Edits to a nanobody against the transcriptional regulator YbaQ

The target is the HTH-type transcriptional regulator YbaQ from Sulfurospirillum diekertiae: MKMMHREPTHPGVFLEEDYFKPLGLTHEEAAKLLGIDISMLEALLQKELRVSQELAMRLERVFKTEWEFWVNAQRAYDVWRQNQINTNTKV

The starting nanobody, numbered sequentially along its chain: EVQLVESGGGLVQTGGSLRLSCTASGSISDLILMGWYRQVPGTQYELVAGIFSNGYKKYEDSVKGRFTISRDNAKNTLYLQMNSLKPEDTGMYYCAGFLARIRSLSWGQGTQVTVSS

Here is the predicted structure of the unmutated complex.
Amino acid sequence: MKMMHREPTHPGVFLEEDYFKPLGLTHEEAAKLLGIDISMLEALLQKELRVSQELAMRLERVFKTEWEFWVNAQRAYDVWRQNQINTNTKV
Amino acid sequence: EVQLVESGGGLVQTGGSLRLSCTASGSISDLILMGWYRQVPGTQYELVAGIFSNGYKKYEDSVKGRFTISRDNAKNTLYLQMNSLKPEDTGMYYCAGFLARIRSLSWGQGTQVTVSS
């Protein structure tokens, strides 16, 4: 009934806004730096891919932000998304 | 805290060369990129050349083949070899470092490059 929570920032949004844009990285360049397929990167940026611990460790190696930050951001998004699903099934 | 000290600017004729250097000190363990930016007319700065902590190098299209970026990791010093300089390369060149903990650039004071025709 009351406003629950606003959508937490997905890890993909952090990547695009706080890293790729200020660093001038195209998605192709970023995928090469991370050693992942560009389709995988684009899925992450569209919030369609979860950050695994393995991906989080790649992000730490390239971008120097601890892997825990990425996993925690994903967890916050997952909790929020599950709450949205639960709310939508309460009719 | 990060400090960036650049040098090597100056006046040079068209077709000449300059070598810029920049030393980073302070809390630099989370530097992702060190690079050279120059001011584009208006309010925007553009990356001229940068080197990431993993060794990946990025160049603006207009300087490819003329400028070479390199880094001495032991001294945390970045170099930009600028060859075949053109009057269009004239400007203030800033050394900058991207710090992961603040997700932003830290800037040096700048060094002037002037290319005469």

All structures and binding changes described here are computed predictions, not experimental observations.

S53W/R103K on the target is a probable wash. In CDR2, S53 only grazes target V62 and K64, whereas W53 hydrogen-bonds to the V62 backbone and rests against K64. In CDR3, K103 keeps the arginine's packing on target Y19 and F69 but loses the salt bridge to D18. Gain and loss may cancel, and the starting design remains the current lead.

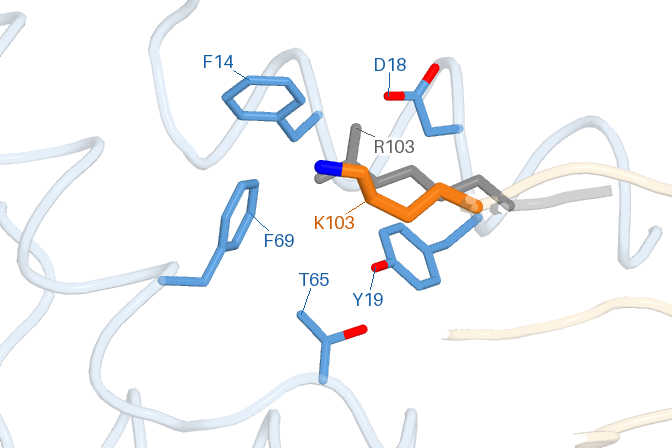
R103K near target D18, Y19 and F69, with the old side chain gray, the new one orange and target residues blue. In every panel, a dashed line is a polar contact in that particular model; the text counts only contacts that most of the models share.

With L33M/S53D, predicted binding is far better than that of the current lead. In CDR1, methionine lies against target L23 just as leucine did. D53 turns a marginal contact into a salt bridge with K64, on a target loop. This charge pairing is the likelier source of the gain, although the edits are not tested apart. Both are carried forward.

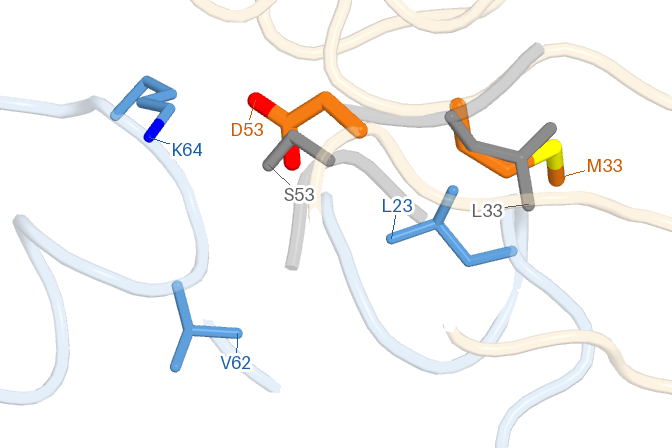
L33M and S53D with target L23, V62 and K64.

L31F/K58L versus the current lead is predicted to be weaker. Position 31 in CDR1 has no stable target contact with either side chain. In CDR2, K58 hydrogen-bonds to the backbone of target G24 and forms a salt bridge with E29, while leucine can only pack against E29. Binder F52 also loses contact with target L25. These losses may contribute, and the variant is dropped.

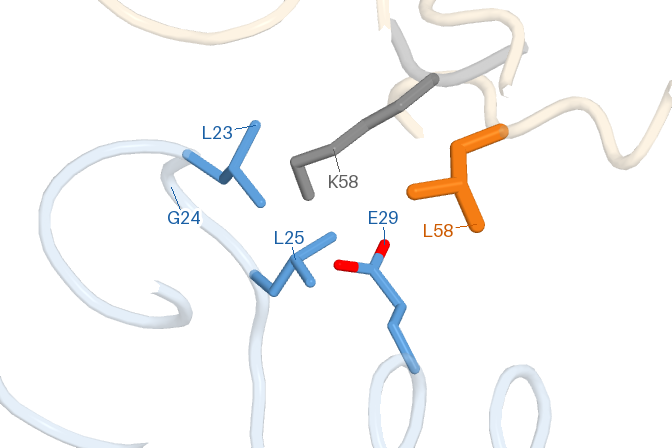
K58L with target L23, G24, L25 and E29.

As for L31F/I32V/M34V, all in CDR1, the binder is expected to end up binding better. F31 now brushes target K64, V32 keeps the isoleucine's packing on target F63 and K64, and position 34 stays out of steady contact. Elsewhere, binder D53 gains packing on K64 and R103 on target F14. The edited residues' own contacts explain little, so the loop may simply sit better. This variant becomes the current lead.

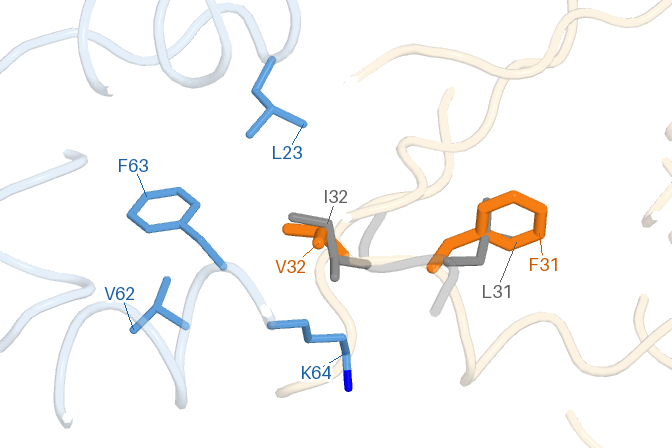
I32V and L31F with target L23, V62, F63 and K64.

Y56F/L105F on the target is a probable improvement. In CDR2, F56 gives up the tyrosine's hydrogen bond to target E29 but packs along a helix at E29, K32 and L33. In CDR3, F105 extends the leucine's contact with target P22 to L23. Binder S29 also gains a backbone hydrogen bond to target K64. Broader nonpolar burial plausibly outweighs the lost hydroxyl, and both edits are kept.

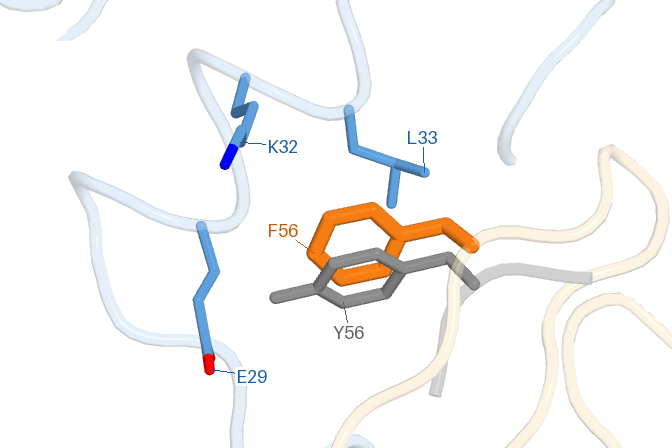
Y56F with target E29, K32 and L33.

With A100V/F105M, predicted binding is far worse than that of the current lead. In CDR3, V100 contacts target K64 as alanine did, while M105 leaves target L23 and hardly reaches P22. Losing the ring's flat surface may be costly, and the branched valine could also be a poor fit. Neither edit is kept.

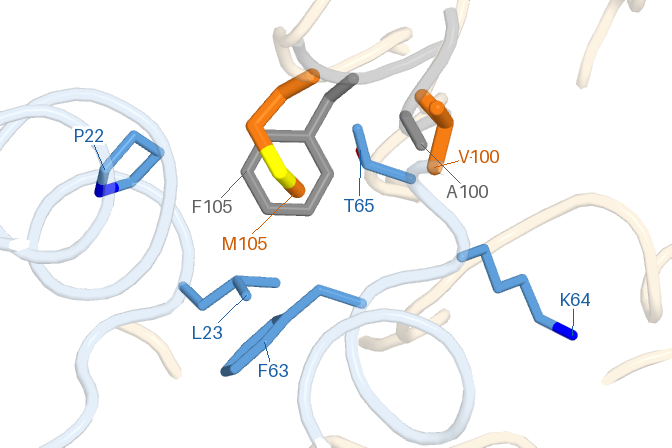
A100V and F105M with target P22, L23, F63, K64 and T65.

F52T/F105W versus the current lead is predicted to be weaker. F52 in CDR2 spans target L25 and L33, but the smaller threonine reaches only L33. W105 stays on target L23 and trades packing on P22 for a hydrogen bond to its backbone. Reduced hydrophobic coverage is a reasonable explanation, and the current lead stands.

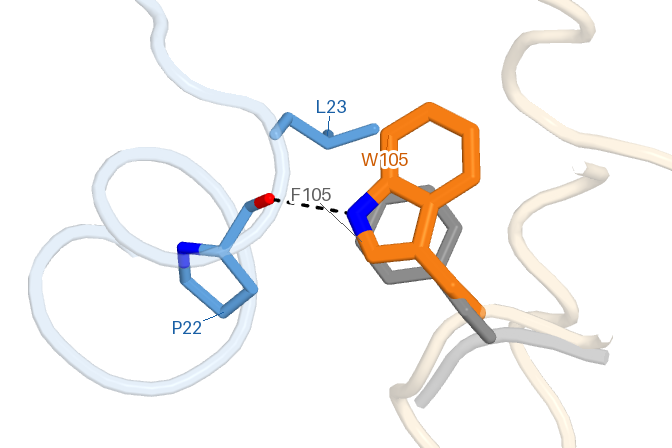
F105W with target P22 and L23.

As for F31E/F52W/F105R, the binder is expected to end up binding much worse. E31 remains peripheral to target K64, and W52 still covers target L25 and L33. R105 hydrogen-bonds to the P22 backbone but loses the packing on P22 and L23, a nonpolar patch that probably suits a charge poorly. The bond from binder S29 to K64 also disappears. The variant is discarded.

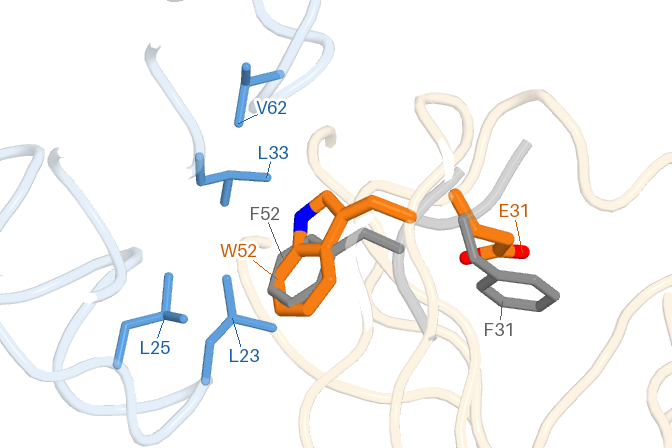
F52W and F31E with target L23, L25, L33 and V62.

F31E/V32Y on the target is a probable large impairment. E31 makes no steady contact, and Y32 adds target L23 and V62 to the valine's contacts with F63 and K64. However, binder S29 loses its bond to K64, D53 its packing on K64, and F52 its contact with target L33. The bulky ring may displace its neighbors, though F31E is shared with the previous variant and could also contribute. Neither edit is kept.

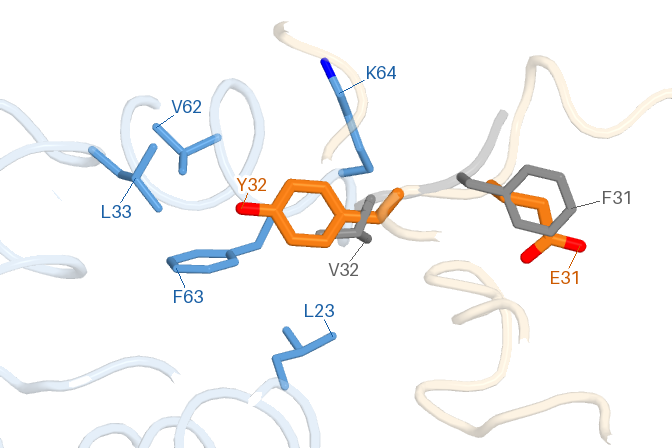
V32Y and F31E with target L23, L33, V62, F63 and K64.

With V32F/M33E/F56K, predicted binding is far worse than that of the current lead. The variant cannot be placed reliably on the target, so its contacts are unknown. It enlarges the residue facing target F63 and K64, and puts charges where binder M33 meets target L23 and binder F56 meets target E29, K32 and L33. Crowding or buried charge could be responsible, and the variant is set aside.

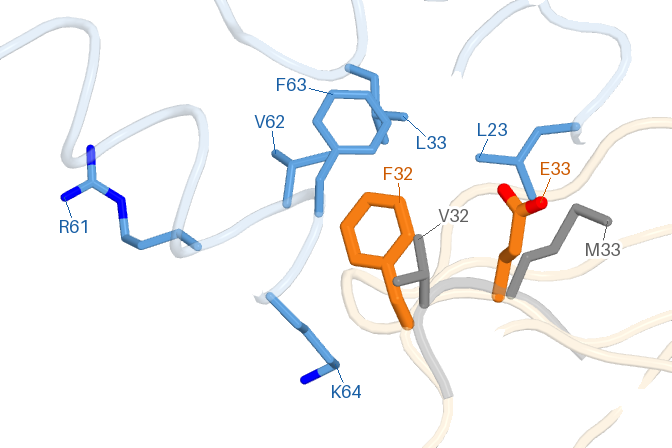
V32F and M33E laid onto the current lead's pose, with target L23, L33, R61, V62, F63 and K64.

K58H/F105Y versus the current lead is predicted to be weaker. H58 keeps the bond to the target G24 backbone but replaces the E29 salt bridge with a hydrogen bond and packing. Y105 packs on target P22 and bonds to its backbone, yet loses L23. Trading nonpolar contact for a polar bond at 105 again accompanies a decline, though the histidine may share the cost. The current lead is unchanged.

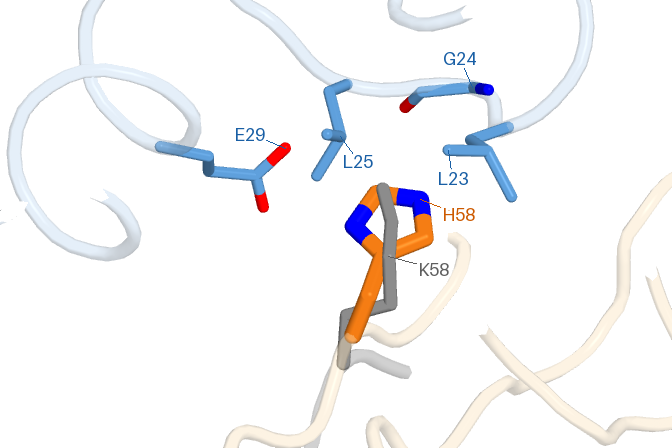
K58H with target L23, G24, L25 and E29.

As for F52W/F98Y, the binder is expected to end up binding about as well as before. W52 preserves the packing on target L25 and L33. In CDR3, Y98 keeps the phenylalanine's contacts with target Y19, P22 and L23 and adds a hydrogen bond to the D18 backbone. Both sites seem to accept another aromatic ring, suggesting that F52W was not the main liability in F31E/F52W/F105R. The edits are not adopted.

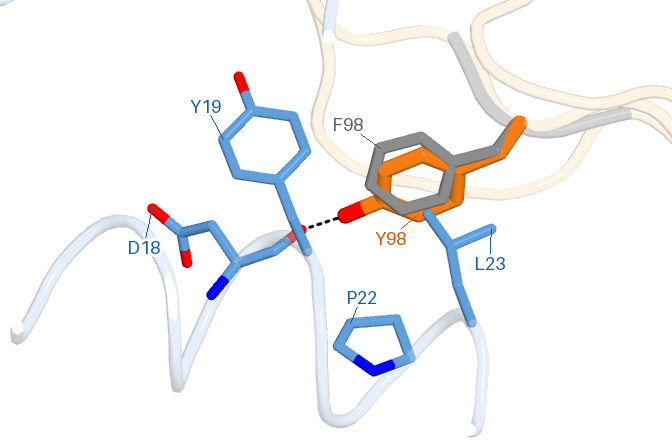
F98Y with target D18, Y19, P22 and L23.

V32Y/F52M/R103E on the target is a probable large impairment. No dependable binding geometry emerges, so any explanation rests on the old contacts. The edits enlarge position 32 again, remove the ring covering target L25 and L33, and reverse the charge that pairs with target D18. Repulsion between E103 and D18 is one plausible cause. The variant is dropped.

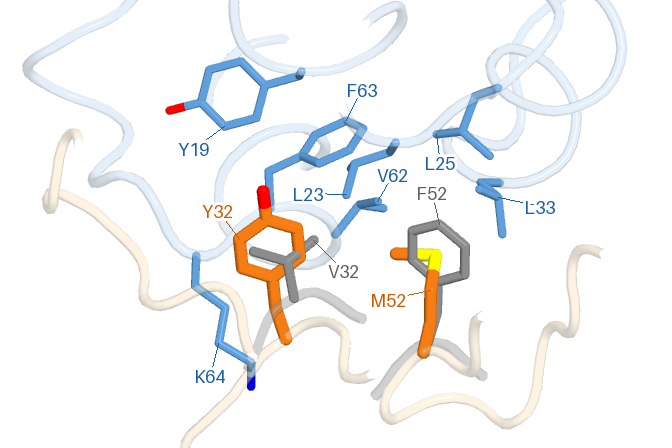
V32Y and F52M with target Y19, L23, L25, L33, V62, F63 and K64.

With K58L/A100E, predicted binding is equivalent to that of the current lead. L58 packs on target L25 and E29 but forfeits the lysine's hydrogen bond and salt bridge. E100 keeps contact with target K64 and adds packing and a hydrogen bond at T65, while binder R103 gains a hydrogen bond to target Y19. Either these gains compensate or K58 matters less than its contacts suggest. The current lead is retained.

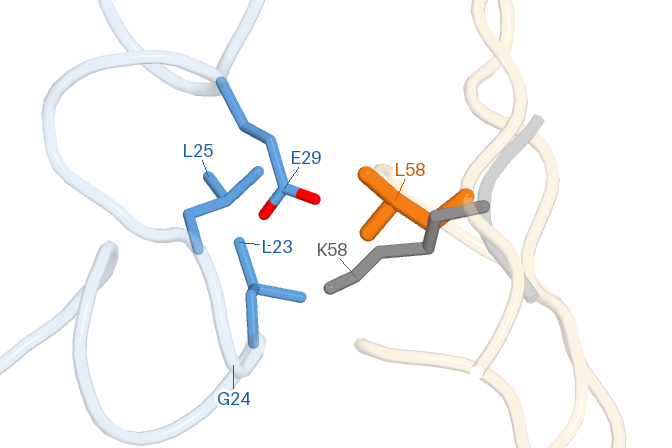
K58L with target L23, G24, L25 and E29.

K58L/F98T versus the current lead is predicted to be far weaker. L58 makes the same contacts as in the previous variant. T98, however, gives up the ring's packing on target Y19 and P22 and only skims L23. Binder R103 loses its salt bridge to target D18, and A100 its contact with K64. Since K58L is tolerated alongside A100E, F98T is the likelier cause, perhaps because the ring anchors CDR3. Neither edit is kept.

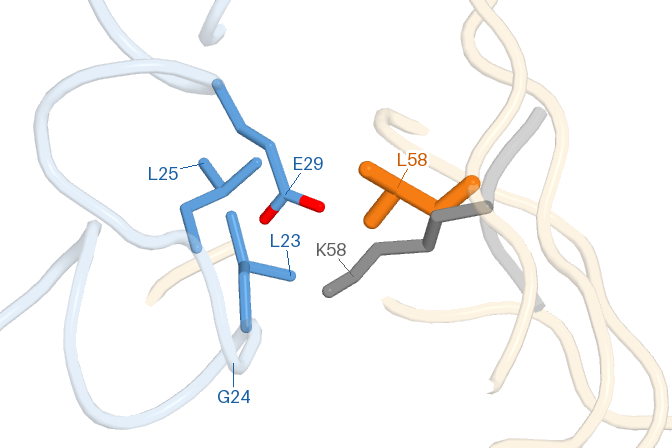
K58L with target L23, G24, L25 and E29.

As for N54V/S104G, the binder is expected to end up binding better. In CDR2, N54 makes only glancing contact with target L33, whereas V54 packs against target R61, whose side chain offers a nonpolar stem. Position 104 has no steady contact before or after, though glycine could ease the CDR3 backbone. Either effect may help, and the variant becomes the current lead.

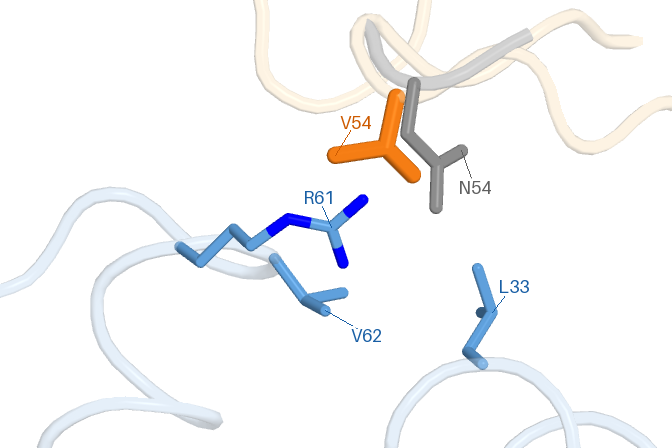
N54V with target L33, R61 and V62.

D30S/K57I/R103K on the target is a probable wash. Position 30 in CDR1 stays marginal to target K64, and position 57 in CDR2 makes no stable contact. K103 loses the packing on target Y19 and F69 but this time keeps the D18 salt bridge. Lysine thus appears to be a workable substitute for arginine, and the current lead stays.

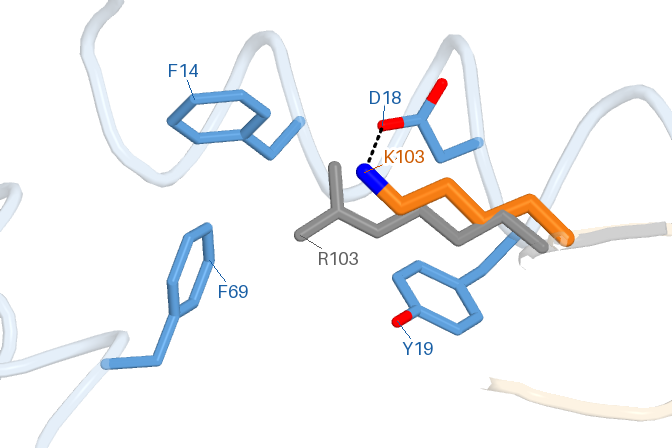
R103K with target F14, D18, Y19 and F69.

With D53T/A100V, predicted binding is far worse than that of the current lead. T53 still packs on target K64 but cannot form the salt bridge, and V100 adds nothing to the alanine's contact with K64. The result fits the earlier gain with D53, although A100V also appears in another sharp decline and may share the responsibility. The variant is not kept.

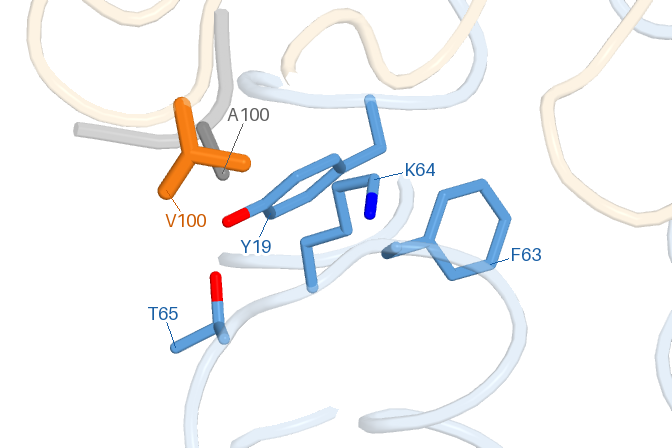
A100V with target Y19, F63, K64 and T65.

The best design overall carries L31F/I32V/L33M/M34V/S53D/N54V/Y56F/S104G/L105F. Its interface is modelled with confidence, and it is predicted to bind far better than the starting design.

Its sequence: EVQLVESGGGLVQTGGSLRLSCTASGSISDFVMVGWYRQVPGTQYELVAGIFDVGFKKYEDSVKGRFTISRDNAKNTLYLQMNSLKPEDTGMYYCAGFLARIRGFSWGQGTQVTVSS

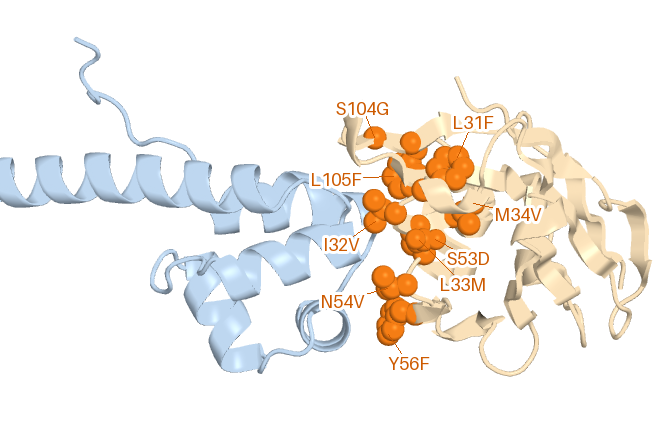
The whole final complex, with the target pale blue, the binder pale orange and the side chains that differ from the start as orange spheres.

For this target, the predictions favor aromatic coverage of nonpolar surfaces, flanked by complementary charges, although every variant combines edits and single-position preferences remain inferences. Target Y19, P22 and L23 are best met by phenylalanine or tyrosine at binder position 98 and phenylalanine at 105, with binder M33 also on L23. Target L25 and L33 suit phenylalanine or tryptophan at 52, with F56 beside it and V54 against target R61. Target F63 and K64 suit a compact aliphatic residue at 32 and alanine at 100, where glutamate also appears tolerated. Among the charges, the predictions favor aspartate at 53 for target K64, arginine or lysine at 103 for target D18 and, less firmly, lysine at 58 for target E29 and the G24 backbone.

The predictions disfavor variants with an aromatic ring at binder position 32, threonine in place of the rings at 52 or 98, valine at 100, or any tested replacement of F105. Variants that remove the charge at 53, reverse it at 103, or introduce charges at 31, 33 or 56 also fare poorly. Extra hydrogen bonds do not appear to repay the loss of nonpolar packing around target P22 and L23.